# Mutating a nanobody against a fungal serine/threonine-protein phosphatase

A helix-borne tyrosine marked this site on the target, a serine/threonine-protein phosphatase from Dikarya. Around it lay a tryptophan, a histidine and a mix of polar and charged side chains. Every structure and binding effect below came from a predictive model, and none was measured.

Target sequence: MPGLPSSVDLDECISRLYKKELLAESVIEAICAKTKELLMQESNVVHVQAPVTVVGDIHGQFYDLIEIFKIGGYCPDTNYLFLGDYVDRGMFSVETISLLVCLKLRYPTRVHLIRGNHESRGVTQSYGFYTECSRKYGNANVWHYFTDMFDFLTLSVVINNDIFCVHGGLSPSIHSIDQIKIIDRFREIPHEGPMADLVWSDPDPERDEFSLSPRGAGYTDSGRSHTKAPWPISSGATPTRNVTNSASLRAARDTLSVRRSSRSFSR

Starting nanobody: QVQLVESGGGLVQSGDSLRLSCTASGRAVRDLHMGWYRQAPGKRRELVADINLEGKIYYADSVKGRFTISRDNTKDTVYLQMNSLKPEDTAVYYCNAHDFGAYKEYWGKGTQVTVSS

Backbone model:
Amino acid sequence: MPGLPSSVDLDECISRLYKKELLAESVIEAICAKTKELLMQESNVVHVQAPVTVVGDIHGQFYDLIEIFKIGGYCPDTNYLFLGDYVDRGMFSVETISLLVCLKLRYPTRVHLIRGNHESRGVTQSYGFYTECSRKYGNANVWHYFTDMFDFLTLSVVINNDIFCVHGGLSPSIHSIDQIKIIDRFREIPHEGPMADLVWSDPDPERDEFSLSPRGAGYTDSGRSHTKAPWPISSGATPTRNVTNSASLRAARDTLSVRRSSRSFSR
Amino acid sequence: QVQLVESGGGLVQSGDSLRLSCTASGRAVRDLHMGWYRQAPGKRRELVADINLEGKIYYADSVKGRFTISRDNTKDTVYLQMNSLKPEDTAVYYCNAHDFGAYKEYWGKGTQVTVSS
Repeated sequence: MPGLPSSVDLDECISRLYKKELLAESVIEAICAKTKELLMQESNVVHVQAPVTVVGDIHGQFYDLIEIFKIGGYCPDTNYLFLGDYVDRGMFSVETISLLVCLKLRYPTRVHLIRGNHESRGVTQSYGFYTECSRKYGNANVWHYFTDMFDFLTLSVVINNDIFCVHGGLSPSIHSIDQIKIIDRFREIPHEGPMADLVWSDPDPERDEFSLSPRGAGYTDSGRSHTKAPWPISSGATPTRNVTNSASLRAARDTLSVRRSSRSFSR
Repeated sequence: QVQLVESGGGLVQSGDSLRLSCTASGRAVRDLHMGWYRQAPGKRRELVADINLEGKIYYADSVKGRFTISRDNTKDTVYLQMNSLKPEDTAVYYCNAHDFGAYKEYWGKGTQVTVSS
């Protein structure tokens, strides 16, 4: 990989991470810096073509991620779109995000990473990722490297010019993709506004019945308050959808989909 | 600028208890993610316990059930109650604070805890 120190071998890093072995702190710094450069060139709306497997919340469930790859295929044999929430709650957030970053760097046109609300400084200080980084490395440097990189993750993906993918949901102030493209995304997630809405809005609780957004359901009226959305929606909390003819979806809906995968490991 | 001052270290016998204190100045403890780390000679620093802004607590497996972290926001002080001390607990104990609003991390100078058999 151009621009990485010669001491960083991505294939070796990926091999170690599949064994759940931590990367050295200096390696994490290098891959995060390179990933920021790569993501800086990506649009706020990335266009992806099928086939692609869409994956919802992971929350540090490393063994669930490996099971997804076993069933859906390993990179580069399968293209993947991850809808955010890679970290927090689970015990292996560092291993999970490290693997996804290495795979993004190794296969930049086959792996796509959307920003979830957990890819932020505010949430990760409260839901486990900060403490996990500190525990595994003896300081918070790794947390700084990852959270700085999170600022550069794209906000959304459109599959085949047909399916709009975002972690949270629609914003009441956004009526076209062009309005998303002009958002200044290279920052911490703001407390309000269109960027916050795209990352934090929950699915309609009356349709999904299990919305647990910290901000509540106030912005999930996309299909209700608006007579017609300008594009179909797939979010990290949306039930599995047929995204493509060939996609093997593990779209997470809240903790239920992730919990099913976790139960197969925890047993 | 945040300043952290540890106190309460010392020499004790195996099975004894100690209470470490860390007093913060420059910021209210309620606004900080506070932690206790330790470093034994020849070993890397390890996280012992921390407490976040919402009061959620983590303990390392080696101290779980024996150590208790707590916070007094009125005194801007974080405590580490260490019970059933073992020689393996011998280390310099460091107070740590992370100010997420200022995006800065602070360390105390440390306090020595020595547990003799």

Residues were numbered sequentially along each chain, without an antibody numbering scheme. At the start, the nanobody's His33 (CDR1), His98 and Phe100 (both CDR3) gathered around target Tyr130, while its CDR2 and framework met the target from Thr131 to Gly138. All mutations were in the nanobody, and each step was built on and compared with the running best, initially the starting design.

## Step 1: Tyr58Arg

Tyr58Arg was annotated as lowering predicted affinity. In CDR2, Tyr58 had rested against target Thr131 and Arg135, whereas the variant could not be placed reliably. Losing the ring and bringing a positive charge near Arg135 may both have hurt. The starting design was kept.

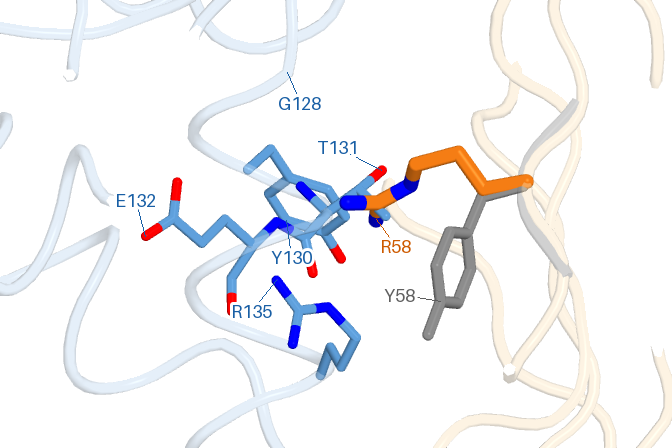
Tyr58Arg overlaid on the earlier pose near target Thr131 and Arg135, with the old side chain gray, the new one orange and target residues blue. In every panel, a dashed line is a polar contact in that particular model; only those that persist from model to model count as bonds in the text.

## Step 2: Asp50Ile, Phe100Ile and Glu105Gln

Per the model, Asp50Ile, Phe100Ile and Glu105Gln together probably enhanced recognition of the target by a wide margin. In CDR2, position 50 traded a hydrogen bond to target Thr131 for packing against Tyr130. In CDR3, Ile100 kept the phenylalanine's contacts with target Gln125 and Trp143 but left Tyr130. Glu105 had only grazed the target, whereas Gln105, whose amide can donate hydrogen bonds, bonded to Asn141 and the Ala140 backbone.

Elsewhere, nanobody Arg45 gained a hydrogen bond to the target's Gly138 backbone, and nanobody His98 one to target His144. No mutation could be credited alone, and all three were carried forward.

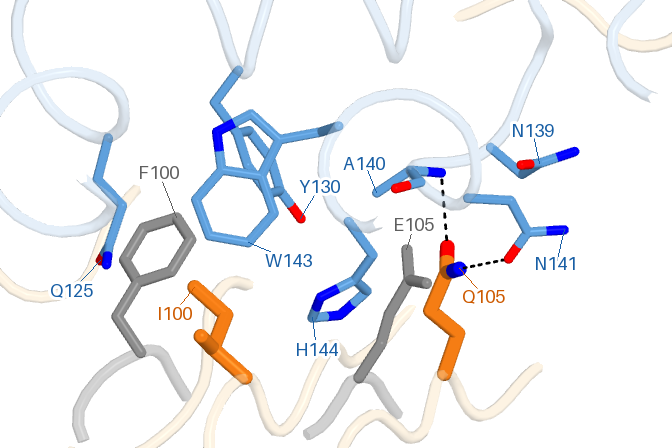
Phe100Ile and Glu105Gln with target Gln125, Tyr130, Ala140, Asn141 and Trp143.

## Step 3: Asn52His, Leu53Gly and Tyr103Leu

According to the prediction, the variant with Asn52His, Leu53Gly and Tyr103Leu bound far worse than the running best. In CDR2, His52 leaned on target Gln125, while Gly53 lost the leucine's faint contact with it. In CDR3, Tyr103 had been lying against target His144 and hydrogen bonding to Asp148, and leucine retained only the His144 contact. That lost bond was a plausible cause, though not an isolated one. The set was dropped.

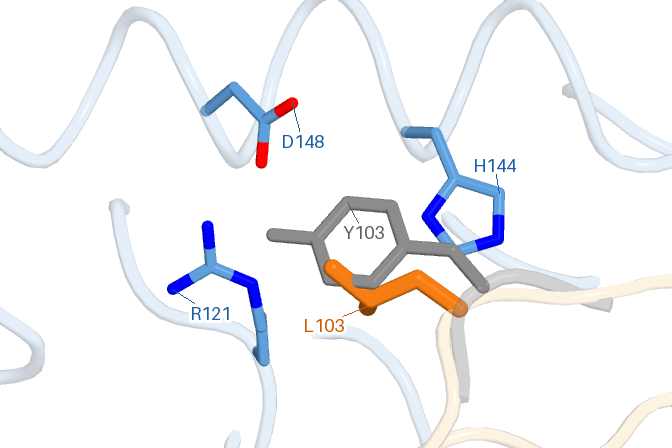
Tyr103Leu with target Arg121, His144 and Asp148.

## Step 4: Tyr58Leu, Ile100Asp and Tyr103Gln

The computed affinity for Tyr58Leu, Ile100Asp and Tyr103Gln showed a steep decline from the running best. No dependable pose emerged. The mutations removed rings from beside target Thr131 and His144 and put a charge where isoleucine had covered target Trp143. Any of these could have been costly, and none was kept.

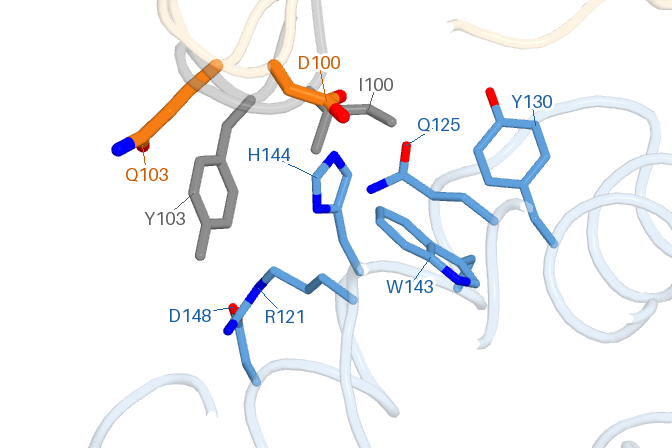
Tyr103Gln and Ile100Asp overlaid on the earlier pose near target Gln125, Trp143, His144 and Asp148.

## Step 5: His33Thr

His33Thr was expected to strengthen binding. The CDR1 histidine had touched target Gln125 and Tyr130, and threonine touched only Tyr130. The contacts did not explain the gain, although a compact, branched side chain may have fitted better beside the ring. Thr33 joined the running best.

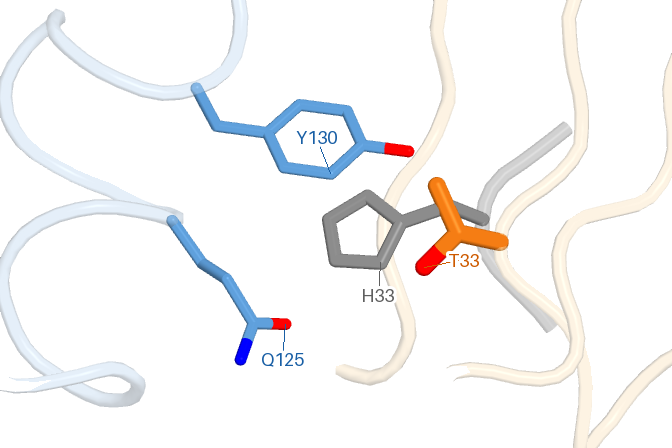
His33Thr with target Gln125 and Tyr130.

## Step 6: Tyr103Arg and Lys104Arg

The variant with Tyr103Arg and Lys104Arg was annotated as enhancing predicted affinity. Arg103 stayed against target His144 and replaced the hydrogen bond to Asp148 with a salt bridge, despite approaching the positive target Arg121. Neighboring position 104 made no lasting target contact before or after, so the salt bridge seemed the likelier cause. Both were carried forward.

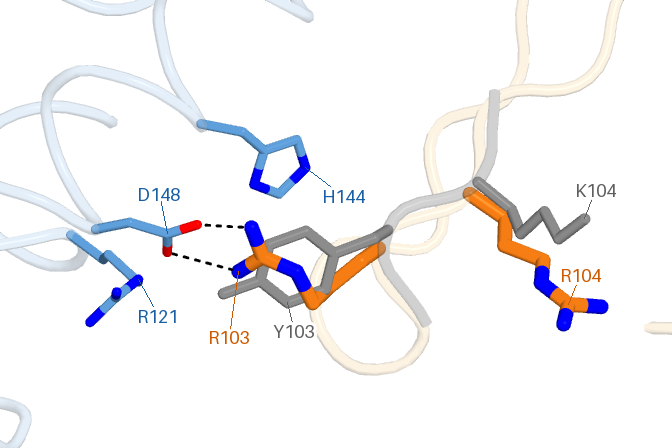
Tyr103Arg and Lys104Arg with target Arg121, His144 and Asp148.

## Step 7: His98Tyr, Ile100Phe and Arg103Tyr

Per the model, His98Tyr, Ile100Phe and Arg103Tyr probably impaired recognition severely. The variant's placement was uncertain. His98 had nestled among target Tyr130, Trp143 and His144, hydrogen bonding to Tyr130 and His144. Larger rings at 98 and 100 may have crowded this cluster, but the Asp148 salt bridge was removed too. All three were discarded.

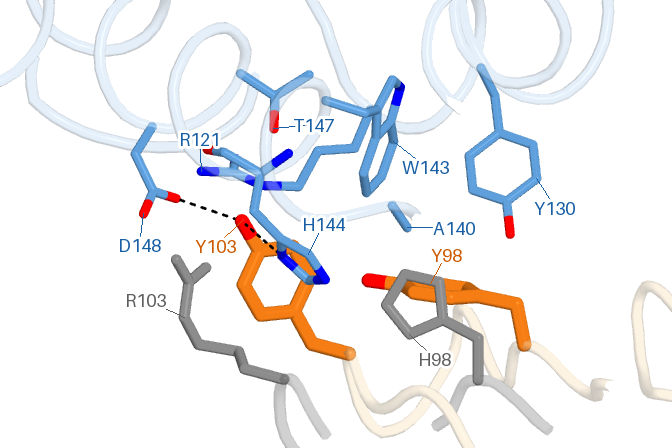
Arg103Tyr and His98Tyr with target Tyr130, Trp143, His144 and Asp148.

## Step 8: Arg103Lys

According to the prediction, Arg103Lys bound about as well as the running best. Lysine reproduced the packing on target His144, the salt bridge to Asp148 and the proximity to Arg121. Either long, positive side chain apparently served. Arg103 stayed.

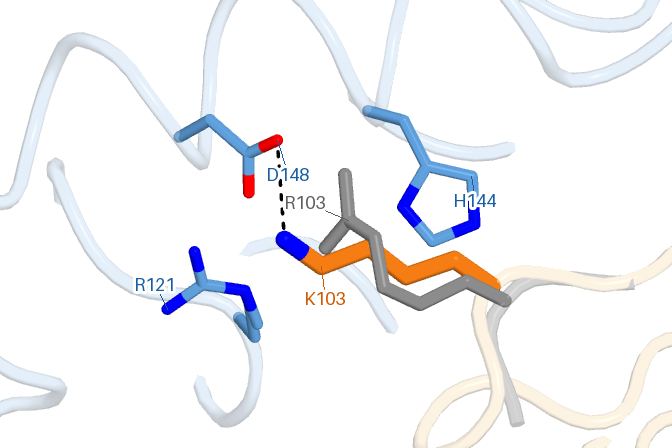
Arg103Lys with target Arg121, His144 and Asp148.

## Step 9: Glu54Asn

For Glu54Asn, computed affinity showed no real departure from the running best. Both side chains merely brushed target Ser126, suggesting that charge mattered little at this edge of CDR2. Glu54 was retained.

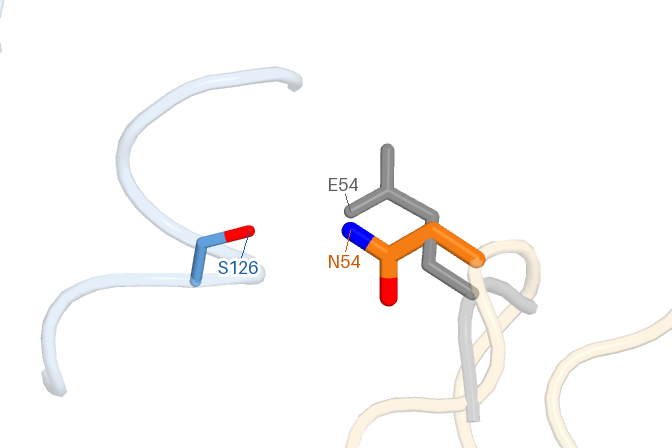
Glu54Asn with target Ser126.

## Step 10: Leu53Ser

Leu53Ser was expected to leave binding essentially unchanged. Serine lost the leucine's marginal contact with target Gln125. Nearby in CDR2, Asn52 gave up a hydrogen bond to the Gln125 backbone, while Lys56 came to rest on target Ser126. Position 53 appeared peripheral, and Leu53 stayed.

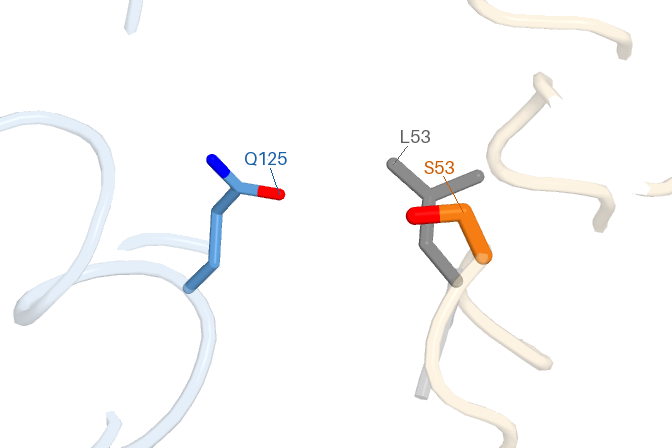
Leu53Ser with target Gln125.

## Step 11: Ile50Tyr

Ile50Tyr was annotated as preserving predicted affinity. Tyrosine kept the contact with target Tyr130 and added packing and a hydrogen bond to Thr131. These gains may have been offset, since nanobody Leu47 left target Arg135 and nanobody Asn52 again lost its backbone bond. Ile50 was retained.

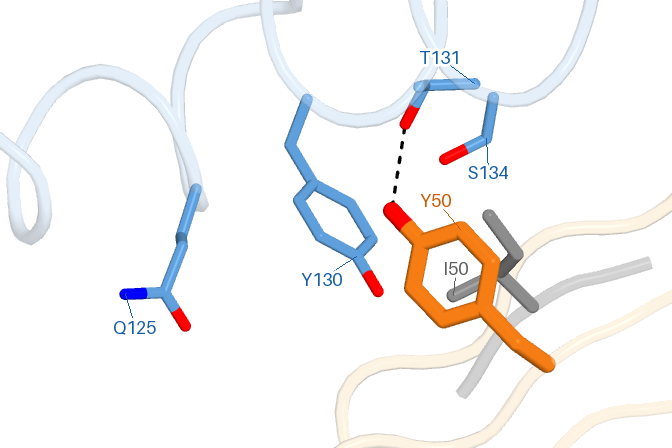
Ile50Tyr with target Tyr130, Thr131 and Ser134.

## Step 12: Ile50Val and Arg103Met

Per the model, Ile50Val with Arg103Met probably did serious harm to recognition. No trustworthy pose was found. Valine offered less reach toward target Tyr130, and methionine had no charge to pair with target Asp148. Their effects could not be separated, and both were dropped.

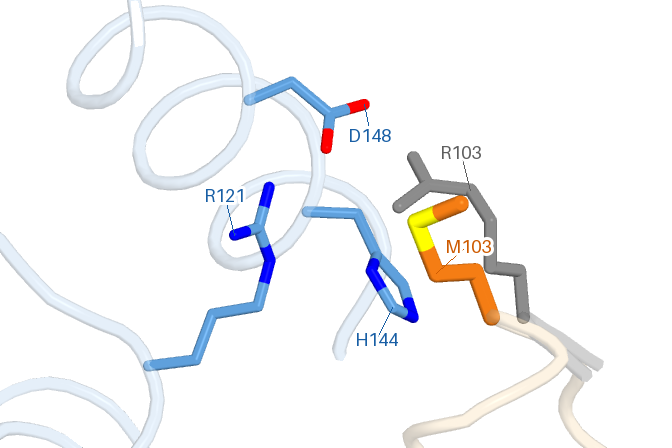
Arg103Met overlaid on the earlier pose near target Arg121, His144 and Asp148.

## Step 13: Tyr58Leu

According to the prediction, Tyr58Leu alone bound far worse than the running best. Leucine still touched target Thr131, now joined by nanobody Leu47. The nanobody's Asn52 lost its backbone bond, but that had been tolerated in steps 10 and 11. The contacts thus explained little, though tyrosine's flat ring or hydroxyl may have mattered. This mutation might also have accounted for much of the loss in step 4. Tyr58 stayed.

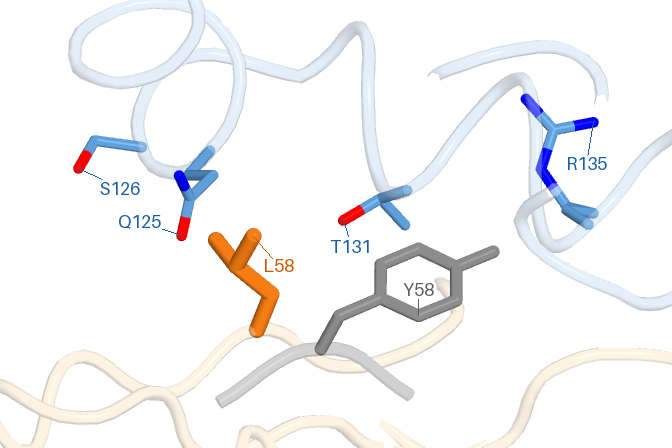
Tyr58Leu with target Thr131 and Arg135.

## Step 14: Arg103Tyr

Computed affinity for Arg103Tyr showed a decline from the running best. Tyrosine packed against target His144 and Asp148, but a hydrogen bond replaced the salt bridge. Because nanobody Arg104 remained, this reversal supported position 103 as the source of the gain in step 6. Arg103 was kept.

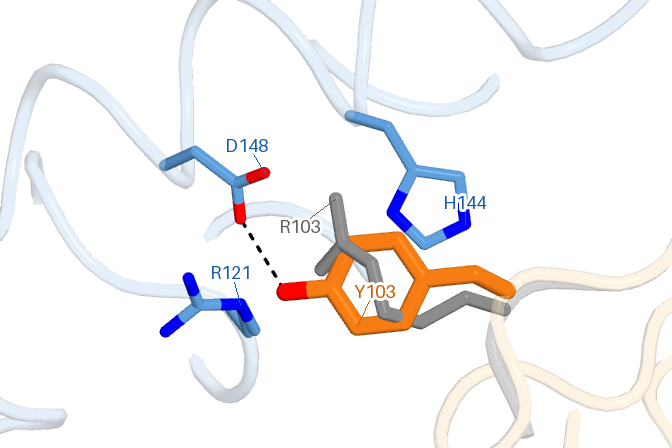
Arg103Tyr with target Arg121, His144 and Asp148.

## Step 15: Thr33Ser and Tyr58Trp

Thr33Ser with Tyr58Trp was expected to weaken binding. Lacking threonine's methyl group, Ser33 scarcely reached target Tyr130. Trp58 kept target Thr131 and extended to Arg135, while nanobody Asn52 lost its backbone bond. Either thinner packing at 33 or extra bulk at 58 could have been responsible. Neither was adopted.

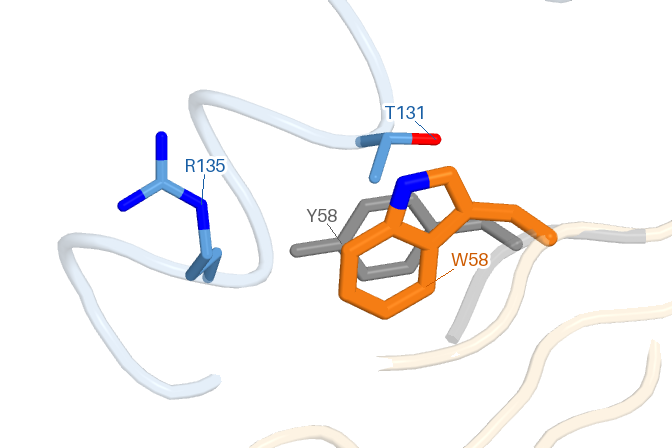
Tyr58Trp with target Thr131 and Arg135.

## Step 16: Tyr58Leu and Ile100Lys

The variant with Tyr58Leu and Ile100Lys was annotated as sharply lowering predicted affinity. Its pose was unresolved. A charge might have been a poor replacement for isoleucine against target Gln125 and Trp143, but Tyr58Leu had been very damaging by itself, leaving the lysine's effect unknown. Both were discarded.

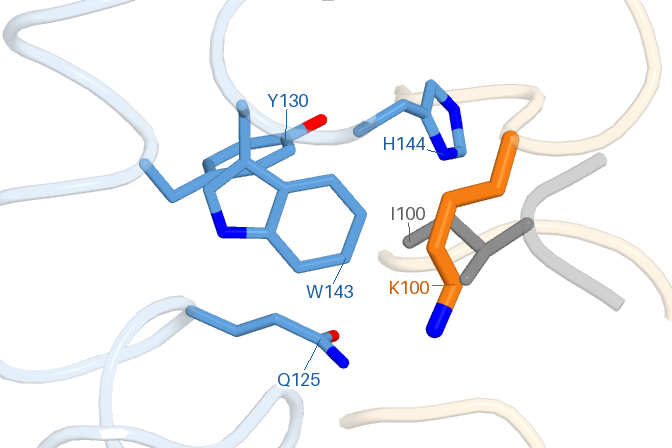
Ile100Lys with target Gln125, Tyr130, Trp143 and His144.

## Step 17: Arg103Glu

Per the model, Arg103Glu probably impaired recognition greatly. Glutamate still lay against target His144 but faced Asp148 with a like charge. The order at this position, arginine and lysine ahead of tyrosine and then glutamate, suggested that pairing with Asp148 outweighed any repulsion from target Arg121. Arg103 stayed.

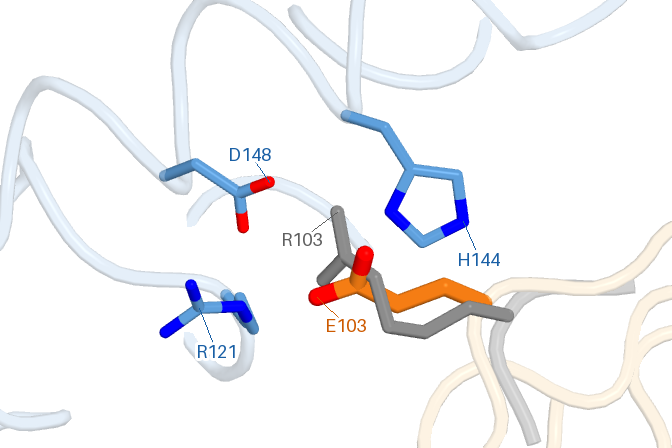
Arg103Glu with target Arg121, His144 and Asp148.

## The overall best design

The best design was the one from step 6, carrying His33Thr, Asp50Ile, Phe100Ile, Tyr103Arg, Lys104Arg and Glu105Gln. It was predicted to bind far better than the start, with a confidently modelled interface.

Final nanobody: QVQLVESGGGLVQSGDSLRLSCTASGRAVRDLTMGWYRQAPGKRRELVAIINLEGKIYYADSVKGRFTISRDNTKDTVYLQMNSLKPEDTAVYYCNAHDIGARRQYWGKGTQVTVSS

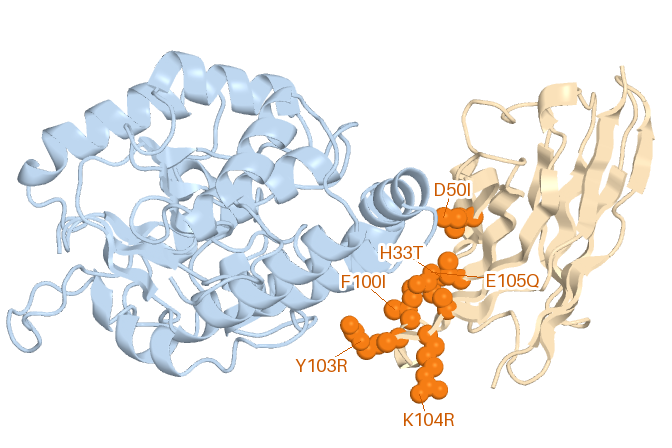
The final complex, with the target pale blue, the nanobody pale orange and side chains that differ from the start as orange spheres.

## What this target wanted from a binder

The predictions favored compact packing around target Tyr130 and Trp143, supplied by nanobody Thr33, Ile50 and Ile100, with His98 hydrogen bonding to target Tyr130 and His144. They also favored arginine or lysine at 103, opposite target Asp148, and tyrosine at 58, against target Thr131. The amide of nanobody Gln105 reached target Ala140 and Asn141, though its benefit, like those of Ile50 and Ile100, was seen only in combination. Tyrosine served equally at 50, and positions 53 and 54 tolerated the small polar replacements tried.

The clearest things to avoid were leucine or arginine at 58 and loss of the positive charge at 103, especially its reversal. Charges at 100, tyrosine at 98 and smaller side chains at 33 or 50 appeared only alongside other mutations in poorer variants, so they remained suspect but unproven.